# Side-chain replacements in a minibinder against a Nocardioides RidA family protein

The target is a RidA family protein from Nocardioides: MPTTAPRSDPARVSPVATAGRAAISDVSGLASLGQTHAVRVGRQVFISGQLGLGEDGRLVGADDCYAQSVQCFRNVEAILRAAGGQLTDVVKLVCYLTDQANAKAYAEARGTFLDQLPATTAVVVQELLLPGALLELDVTAVLPDPDHTPES

The starting design is a minibinder of 77 residues: MKIVVDVGDRGANPRFIYELLRNIKSKERRTKFLKAEVFMWKRLQRVGDDEEAKEEIYREFEEKARELGIEVEIVRR

Predicted starting complex, target first:
């Protein structure tokens, strides 16, 4: 027998009932073809691997790791904004590179976007699944507690 | 050459990056432009609704781009 007494505030129609899990699929500037860009679990946001792709699904900048890195971080920021967060909420950042020679370009783009580094890992892999991709970012964020605002 | 930058949507729209890559073959010039553009966004986040400060930030970005031979049109939506 379902218990269906909804609270009186439509904006919180199910914050407790949905507090466990929400998919982030509609993000301005990213493809909307049913893709899950992130999953939010309470205050935690798990972001799908980001490639240097935008709304049209095309890779920016063959042979330009800095440009691809910039696009990856723009994607991450847009996803976080849709999830109610921002780049300062990133707590873990893993970067998969296809060539060690690109590490400096990635690090430079990362430093341009992030004033303080989260916990970070960067490794070189044989290749990424998308041809021409020079990096992929795996990002986890933790949103602020509504009753506490940490310094950022 | 002229690059359109839409400051009303910081999001993931890569259109200006495609324009930059198509029209500027120097990777060094492109990287410098992208660094300036990202720096502009970080400054914009710090000034809130102060329109005079925003316009100064846009102007400084436009000048940095011009030093690179790139003319920018700022679109405010």
């Amino acid at each position: 027998m379902p218990t269906t007494a909804p609270r009186s505030d439509p904006a919180r129609v199910s914050p407790v009932a949905t507090a466990g899990r929400a998919a982030i699929s509609d993000v301005s500037g990213l493809a909307s073809l049913g893709q899950t860009h992130a999953v939010r679990v309470g205050r935690q946001v798990f972001i799908s691997g980001q490639l240097g792709l935008g709304e049209d699904g095309r890779l920016v900048g063959a042979d330009d790791c800095y440009a691809q890195s910039v696009q990856c971080f723009r994607n991450v920021e847009a996803i976080l904004r849709a999830a109610g967060g921002q780049l300062t909420d990133v707590v873990k950042l893993v970067c998969y590179l296809t060539d060690q020679a690109n590490a400096k370009a990635y690090a430079e783009a990362r430093g341009t976007f992030l004033d303080q580094l989260p916990a970070t890992t960067a490794v070189v892999v044989q290749e990424l699944l998308l041809p021409g991709a020079l990096l992929e970012l795996d990002v986890t964020a933790v949103l602020p507690d509504p009753d506490h605002t940490p310094e950022s | 050459m002229k690059i359109v930058v839409d400051v009303g949507d910081r999001g993931a729209n890569p259109r200006f990056i495609y324009e930059l890559l198509r029209n500027i073959k120097s990777k060094e010039r492109r990287t410098k432009f992208l660094k300036a553009e990202v720096f502009m966004w970080k400054r914009l986040q710090r000034v809130g609704d102060d329109e005079e400060a925003k316009e100064e930030i846009y102007r400084e970005f436009e000048e940095k781009a011009r030093e690179l031979g790139i003319e920018v049109e700022i679109v405010r939506r």

The site on the target combines helices and loops. The helices present nonpolar and aromatic side chains (Tyr66, Ala67, Val70, Phe113) among polar and charged ones (Gln71, Arg74, Asn75, Glu77, Arg81, Glu108, Thr112). The loops contribute Ser28 to Leu30, much of the stretch from Gly54 to Asp64, and Asp115.

All structures and outcomes described here are computed predictions, and none comes from a binding measurement. Each variant is made from, and compared with, the best design so far, called the template. The first template is the starting design, which has no reliable predicted position on the target, so its contacts cannot be assigned.

## 1. Arg10Asn

Arg10Asn puts a short, neutral amide in place of a long, positive side chain in a binder loop. With this replacement, predicted binding comes out weaker than for the template. Neither design is placed reliably, so no contact explains the difference, and Arg10 stays.

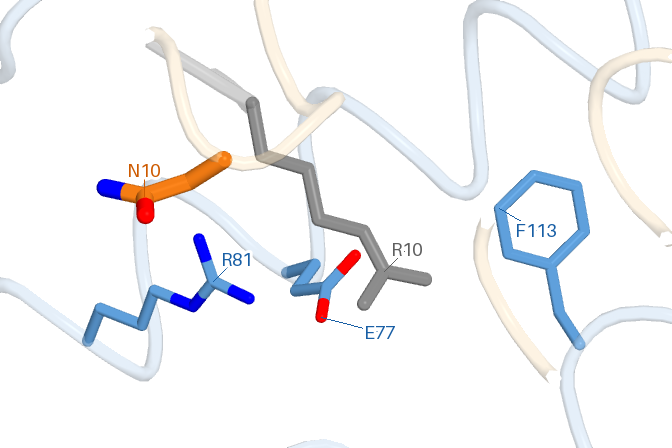
Arg10Asn, with the old side chain in gray, the new one in orange, and target Glu77, Arg81 and Phe113 in blue. Throughout, dashed lines are the polar contacts of just the one model drawn; a bond that most other predictions lack is treated as absent in the text.

## 2. Ala12Val

Ala12Val enlarges a methyl group in the same binder loop into a branched side chain. As long as it is included, the binder is expected to underperform the template. The variant has no settled pose and is dropped. Extra bulk beside the backbone may suit this loop poorly.

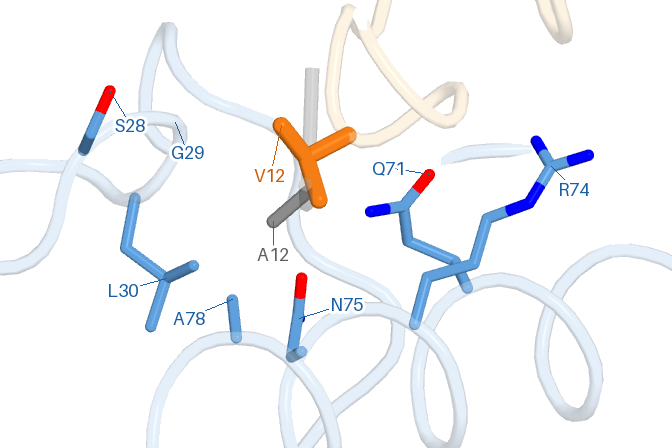
Ala12Val with target Ser28 to Leu30, Gln71 and Asn75.

## 3. Lys27Tyr

Lys27Tyr trades a flexible, positive side chain in the binder's second helix for an aromatic ring. The replacement leaves the design a weaker predicted binder. Its placement remains uncertain, so any role for the lost charge is conjecture. Lys27 is retained.

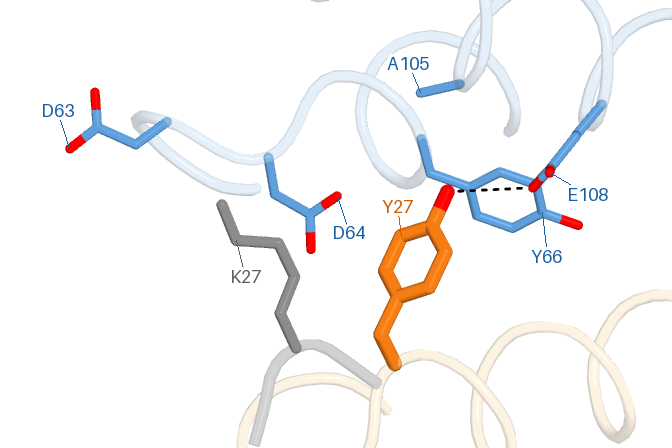
Lys27Tyr with target Asp63, Asp64, Tyr66 and Glu108.

## 4. Pro14Phe

Pro14Phe exchanges the proline near the start of the binder's first helix for a large aromatic residue. Here the replacement lowers predicted binding. No contacts can be read, but proline often suits the first turn of a helix, and its rigidity may be useful. Pro14 stays.

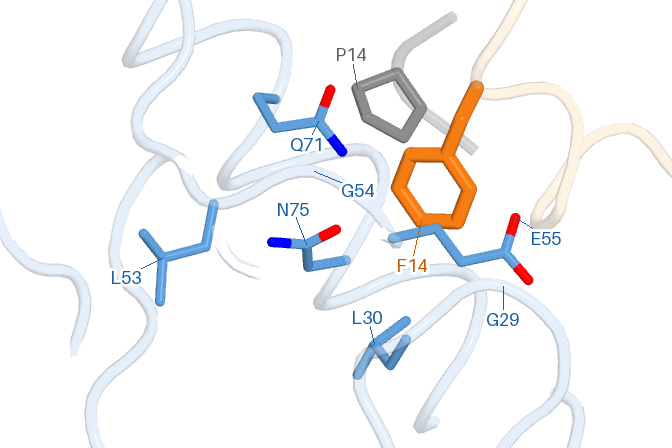
Pro14Phe with target Gly29, Leu30 and Leu53 to Glu55.

## 5. Gly11Tyr and Glu37Ile

Gly11Tyr adds a ring at a flexible position in the binder loop, while Glu37Ile makes an acidic position in the second helix nonpolar. With both replacements, computed binding comes out weaker than for the template. There is no dependable pose to explain this, and the two effects cannot be separated. Neither is kept.

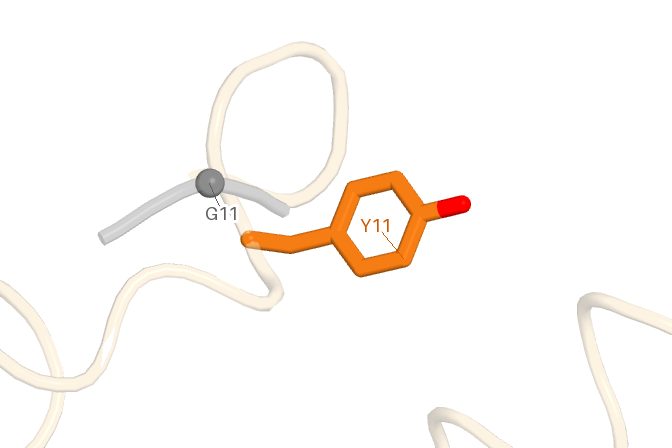
Gly11Tyr, with the old binder laid onto the new pose and no target residue near enough to draw.

## 6. Ala12Asn

Ala12Asn introduces a polar amide into the binder loop. As long as it is present, the binder is predicted to fall short of the template, so Ala12 stays. Contacts again cannot be assigned. Asparagine and valine differ in polarity but are both larger than alanine, which suggests that size is the shared difficulty.

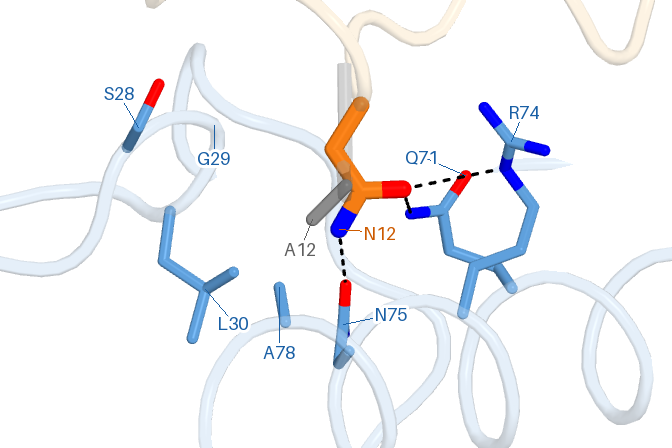
Ala12Asn with target Ser28 to Leu30, Gln71 and Asn75.

## 7. Arg15Glu and Ile17Met

In the binder's first helix, Arg15Glu reverses a charge and Ile17Met swaps a branched nonpolar side chain for a longer, flexible one. The pair leaves the design a far stronger predicted binder, and this variant becomes the template.

The binder now takes a well-defined pose. Its Met17 lies against a nonpolar patch formed by target Val60, Ala67 and Val70. Its Glu15 sits near target Asp56, a pairing of like charges that does not explain the gain. This variant alone cannot assign the credit to either replacement.

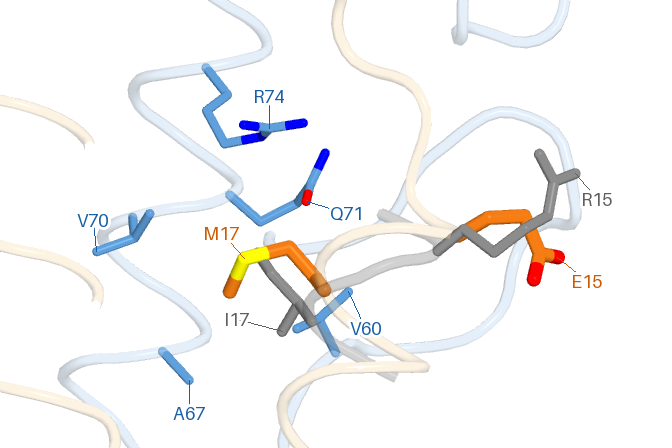
Ile17Met and Arg15Glu with target Val60, Ala67, Val70, Gln71 and Arg74.

## 8. Ala12Ser and Pro14Arg

This variant combines Ala12Ser and Pro14Arg. In the template, binder Ala12 nestles against target Gly29, Leu30 and Asn75, and its backbone hydrogen-bonds to target Gln71 and the backbone of target Ser28. Binder Pro14 rests on target Gly54.

Here the pair sharply lowers predicted binding and is discarded. The defined pose is lost. A hydroxyl in the close surroundings of position 12, or a long charged chain in place of the compact proline, could each disturb the fit against the target's loops.

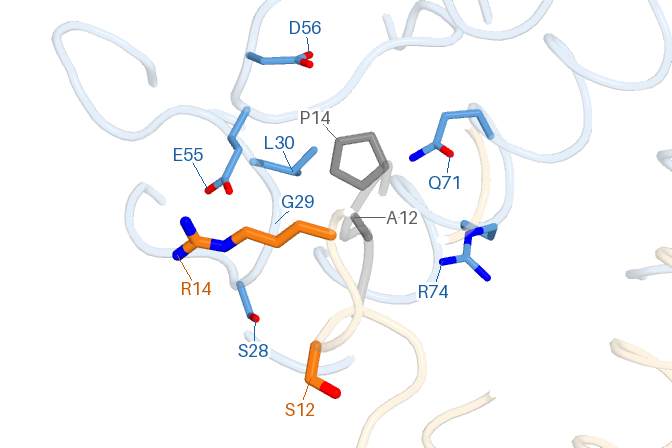
Ala12Ser and Pro14Arg laid onto the template's pose, with target Ser28 to Leu30, Glu55 and Asp56.

## 9. Lys35Tyr

Lys35Tyr alters a second-helix lysine that lies along target Tyr66 and Glu108 and forms a salt bridge with the latter. With tyrosine, modelled binding comes out far weaker than for the template, and the binder is no longer placed reliably. The rigid, neutral ring cannot form the salt bridge and may also crowd target Tyr66. Lys35 is kept.

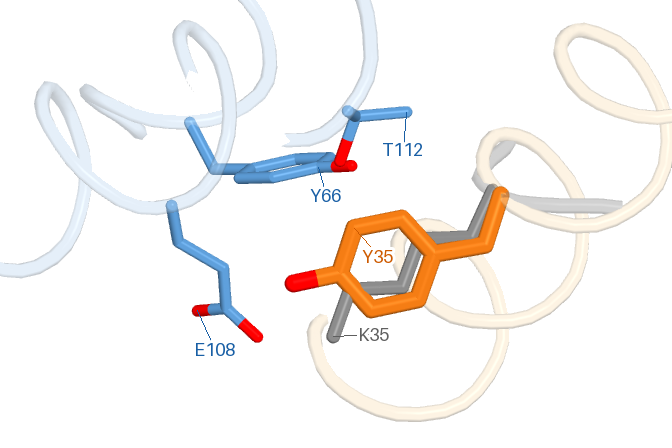
Lys35Tyr laid onto the template's pose, with target Tyr66, Glu108 and Thr112.

## 10. Met17Ser

Met17Ser changes the binder side chain that covers target Val60, Ala67 and Val70. As long as serine is included, the binder is expected to underperform the template by a wide margin. No stable placement is predicted. Serine is probably too short and polar to cover this nonpolar patch, and the template keeps Met17.

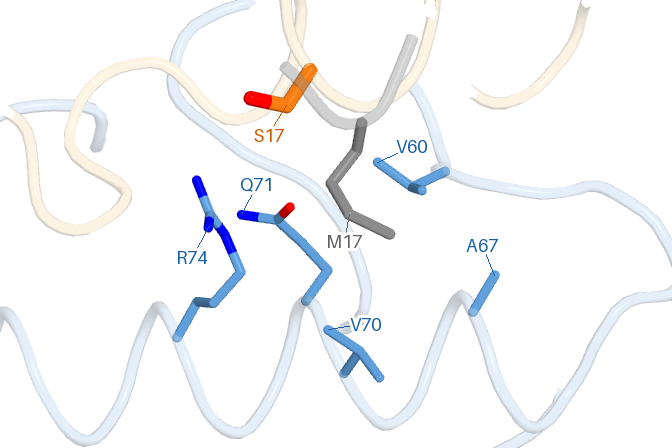
Met17Ser laid onto the template's pose, with target Val60, Ala67 and Val70.

## 11. Arg30Asn

Arg30Asn replaces a second-helix arginine that forms a salt bridge with target Asp64. The replacement leaves the design a much weaker predicted binder, without a defined pose. Asparagine has neither the charge nor the reach of arginine, so the result suggests that this ion pair helps anchor the helix. Arg30 stays.

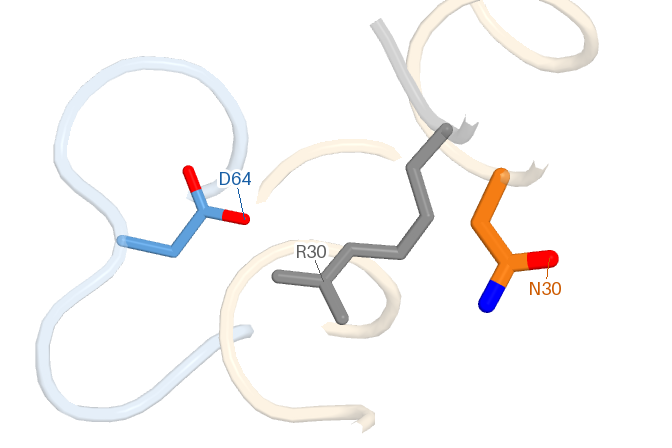
Arg30Asn laid onto the template's pose, with target Asp64.

## 12. Ala12Phe

Ala12Phe places an aromatic ring where the binder loop meets target Gly29, Leu30 and Asn75 and hydrogen-bonds to target Ser28 and Gln71. Here the replacement greatly lowers computed binding, and the pose becomes uncertain. As with valine and asparagine, a larger residue fares worse than alanine, plausibly because it holds the loop's backbone away from its hydrogen-bond partners. Ala12 is retained.

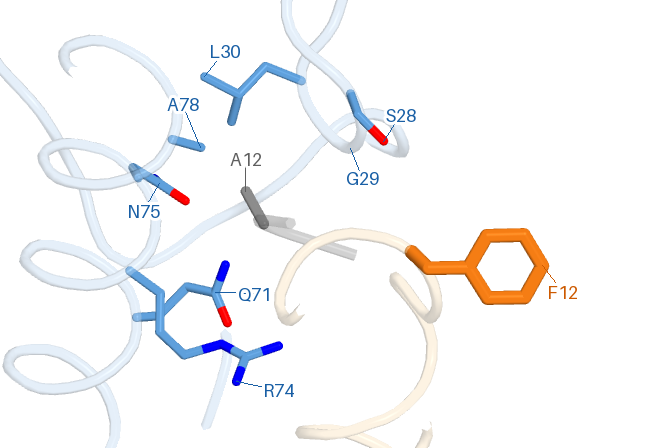
Ala12Phe laid onto the template's pose, with target Ser28 to Leu30, Gln71 and Asn75.

## 13. Thr31Arg

Thr31Arg puts a long, positive side chain at a second-helix position that touches target Tyr66. With arginine, predicted binding comes out stronger than for the template, and the replacement is carried forward.

Binder Arg31 keeps the contact with target Tyr66 and adds a salt bridge to target Glu108. Binder Lys35 gives up its contact and salt bridge with that glutamate, and binder Leu21 shifts from target Gly61 to Ala67. The salt bridge therefore changes hands. The gain may arise because arginine can lie along the aromatic ring while its charged tip reaches the carboxylate.

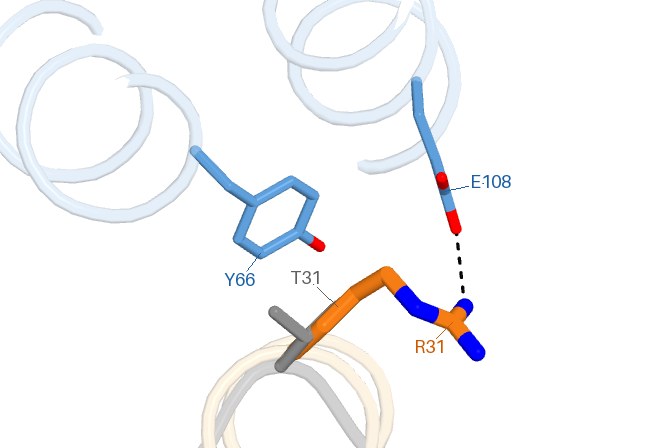
Thr31Arg with target Tyr66 and Glu108.

## 14. Phe16Met and Val38Arg

Phe16Met changes a first-helix residue that only grazes target Arg74, and Val38Arg changes a second-helix residue seated against target Thr112 and Phe113. As long as both are included, the binder is predicted to trail far behind the template. The variant has no dependable pose and is dropped. A long, charged side chain in valine's compact seat is a plausible cause, although the effect of Phe16Met is not separated from it.

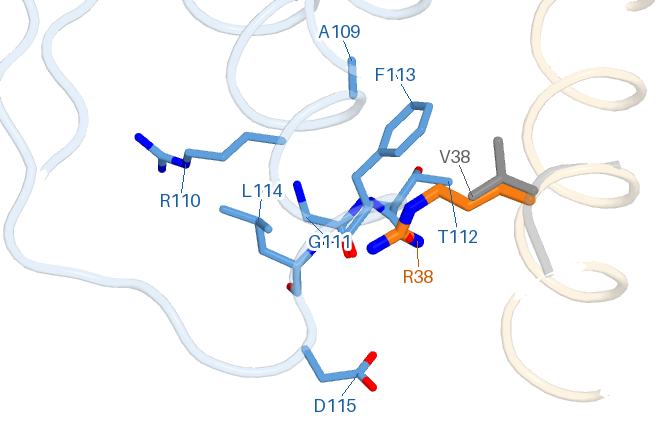
Val38Arg laid onto the template's pose, with target Ala109 to Asp115.

## 15. Phe16Leu and Tyr18Lys

Phe16Leu alters the binder's marginal contact with target Arg74, and Tyr18Lys replaces another first-helix ring. Binder Tyr18 lies against target Asp56, Arg58 and Val60, hydrogen-bonding to the aspartate and to the arginine's backbone.

The pair leaves the design a far weaker predicted binder, with no clear placement. Lysine cannot reproduce tyrosine's flat ring and rigidly held hydroxyl, which may account for the loss, but Phe16Leu could also contribute. Neither is kept.

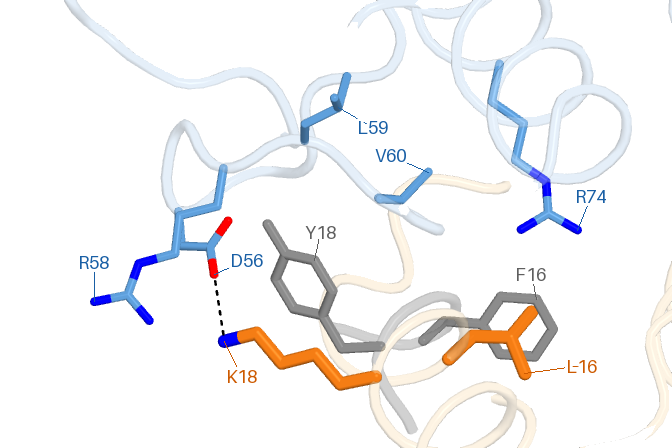
Tyr18Lys and Phe16Leu with target Asp56, Arg58, Leu59, Val60 and Arg74.

## 16. Tyr18Arg

Tyr18Arg changes only the binder tyrosine that engages target Asp56, Arg58 and Val60. Here the replacement lowers predicted binding steeply, and Tyr18 stays.

A pose is still defined. Binder Arg18 forms a salt bridge with target Asp56 and still touches target Arg58 and hydrogen-bonds to its backbone. However, it brings like charges together and loses the contact with target Val60. Elsewhere, binder Phe16 and Lys42 gain contact with target Arg74 and Phe113 respectively, while the backbone of binder Asn13 loses its hydrogen bond to target Arg74. The new salt bridge apparently cannot offset the repulsion and the missing ring.

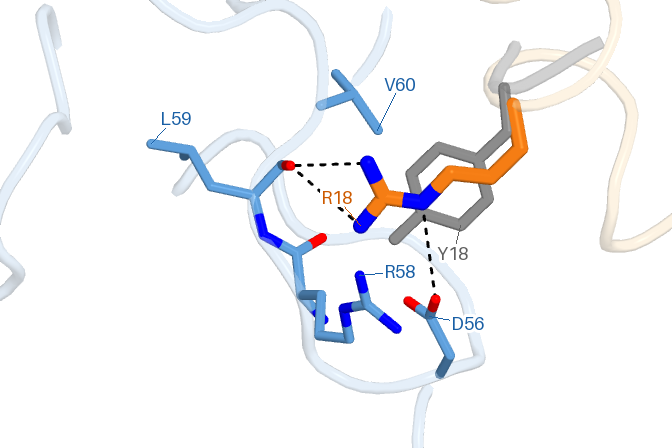
Tyr18Arg with target Asp56, Arg58, Leu59 and Val60.

## 17. Glu37Pro

Glu37Pro replaces a residue within the binder's second helix that makes only glancing contact with target Arg74. With proline, modelled binding comes out far weaker than for the template, and the pose is lost. So slight a contact hardly explains this. Proline lacks a backbone amide hydrogen and probably distorts a helix that carries much of the interface. Glu37 is retained.

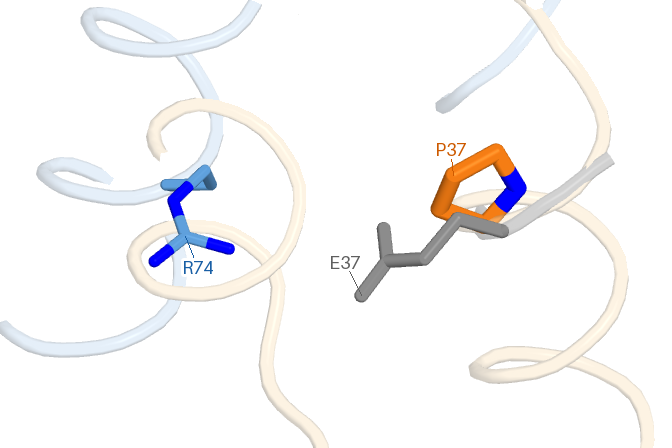
Glu37Pro laid onto the template's pose, with target Arg74.

## 18. Met17Ile

Met17Ile returns the starting residue to a binder position where methionine now touches target Val60, Ala67, Val70 and Arg74. As long as isoleucine is included, the binder is expected to outbind the template, and this variant takes its place.

Binder Ile17 touches only target Val60, but binder Phe16 now rests against target Arg74, and binder Leu34 reaches target Ala67. Binder Glu15 is no longer close to the like charge of target Asp56. Binder Tyr18 and Lys27 lose their packing against target Asp56 and Asp64, respectively.

The shorter side chain may let the helices settle more favorably while, unlike serine, keeping the position nonpolar. The result also suggests that Arg15Glu drives the gain in variant 7, although that replacement is never tested alone.

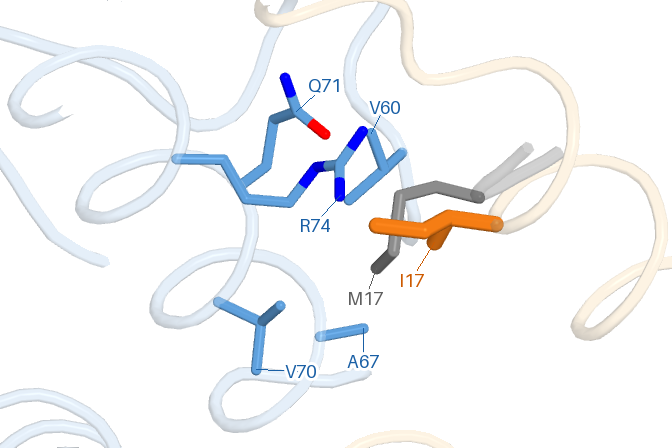
Met17Ile with target Val60, Ala67, Val70, Gln71 and Arg74.

## 19. Val38Trp

Val38Trp puts a large aromatic side chain where the binder's valine meets target Thr112 and Phe113. The replacement leaves the design a much weaker predicted binder, with no reliable placement. Tryptophan is largely nonpolar, so bulk is the likely problem, a reading that also fits the variant containing Val38Arg. Val38 stays.

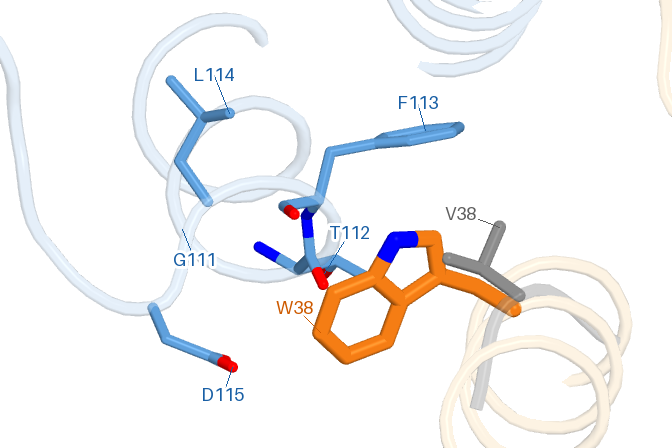
Val38Trp laid onto the template's pose, with target Gly111 to Asp115.

## The best design

Variant 18 ranks best overall: MKIVVDVGDRGANPEFIYELLRNIKSKERRRKFLKAEVFMWKRLQRVGDDEEAKEEIYREFEEKARELGIEVEIVRR

It differs from the starting design by Arg15Glu and Thr31Arg, since position 17 has returned to isoleucine. It is predicted to bind far better than the start, and its interface is modelled with confidence.

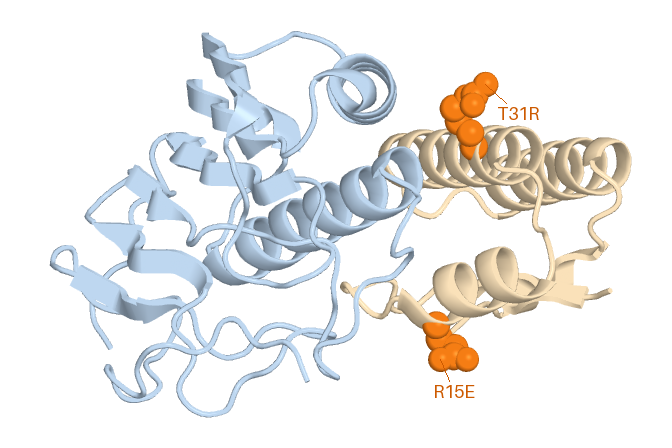
The whole final complex, with the target in pale blue, the binder in pale orange and the side chains that differ from the start as orange spheres.

## What this target wants from a binder

The predictions favor a nonpolar center built from medium-sized side chains. Binder Ile17 meets target Val60, binder Leu21 and Leu34 together cover target Tyr66, Ala67 and Val70, and binder Val38 fits against target Thr112 and Phe113. At position 17, isoleucine ranks above methionine despite touching less of the target, and serine ranks far below methionine.

Against the target's loops, the predictions favor a small residue at binder position 12, where alanine accommodates backbone hydrogen bonds, and a compact proline at 14. At 18 they favor tyrosine, which combines hydrogen bonding with a ring against target Val60. Glutamate appears preferable to arginine at binder position 15, though the contacts do not say why.

Along the second helix, the predictions favor long, positive side chains facing the target's acidic residues, notably binder Arg30 with target Asp64 and binder Arg31 with target Glu108. The final model also pairs binder Lys42 with target Asp115, and hydrogen-bonds binder Trp41 and Gln45 to target Glu77 and Arg81, respectively. No variant tests these three binder positions or the two leucines.

The predictions disfavor added bulk at binder positions 12, 14 and 38, tyrosine in place of the lysines at 27 and 35, a short neutral residue at 30, and proline within the second helix. They also disfavor a positive side chain at binder position 18, where pairing with target Asp56 brings that charge close to target Arg58.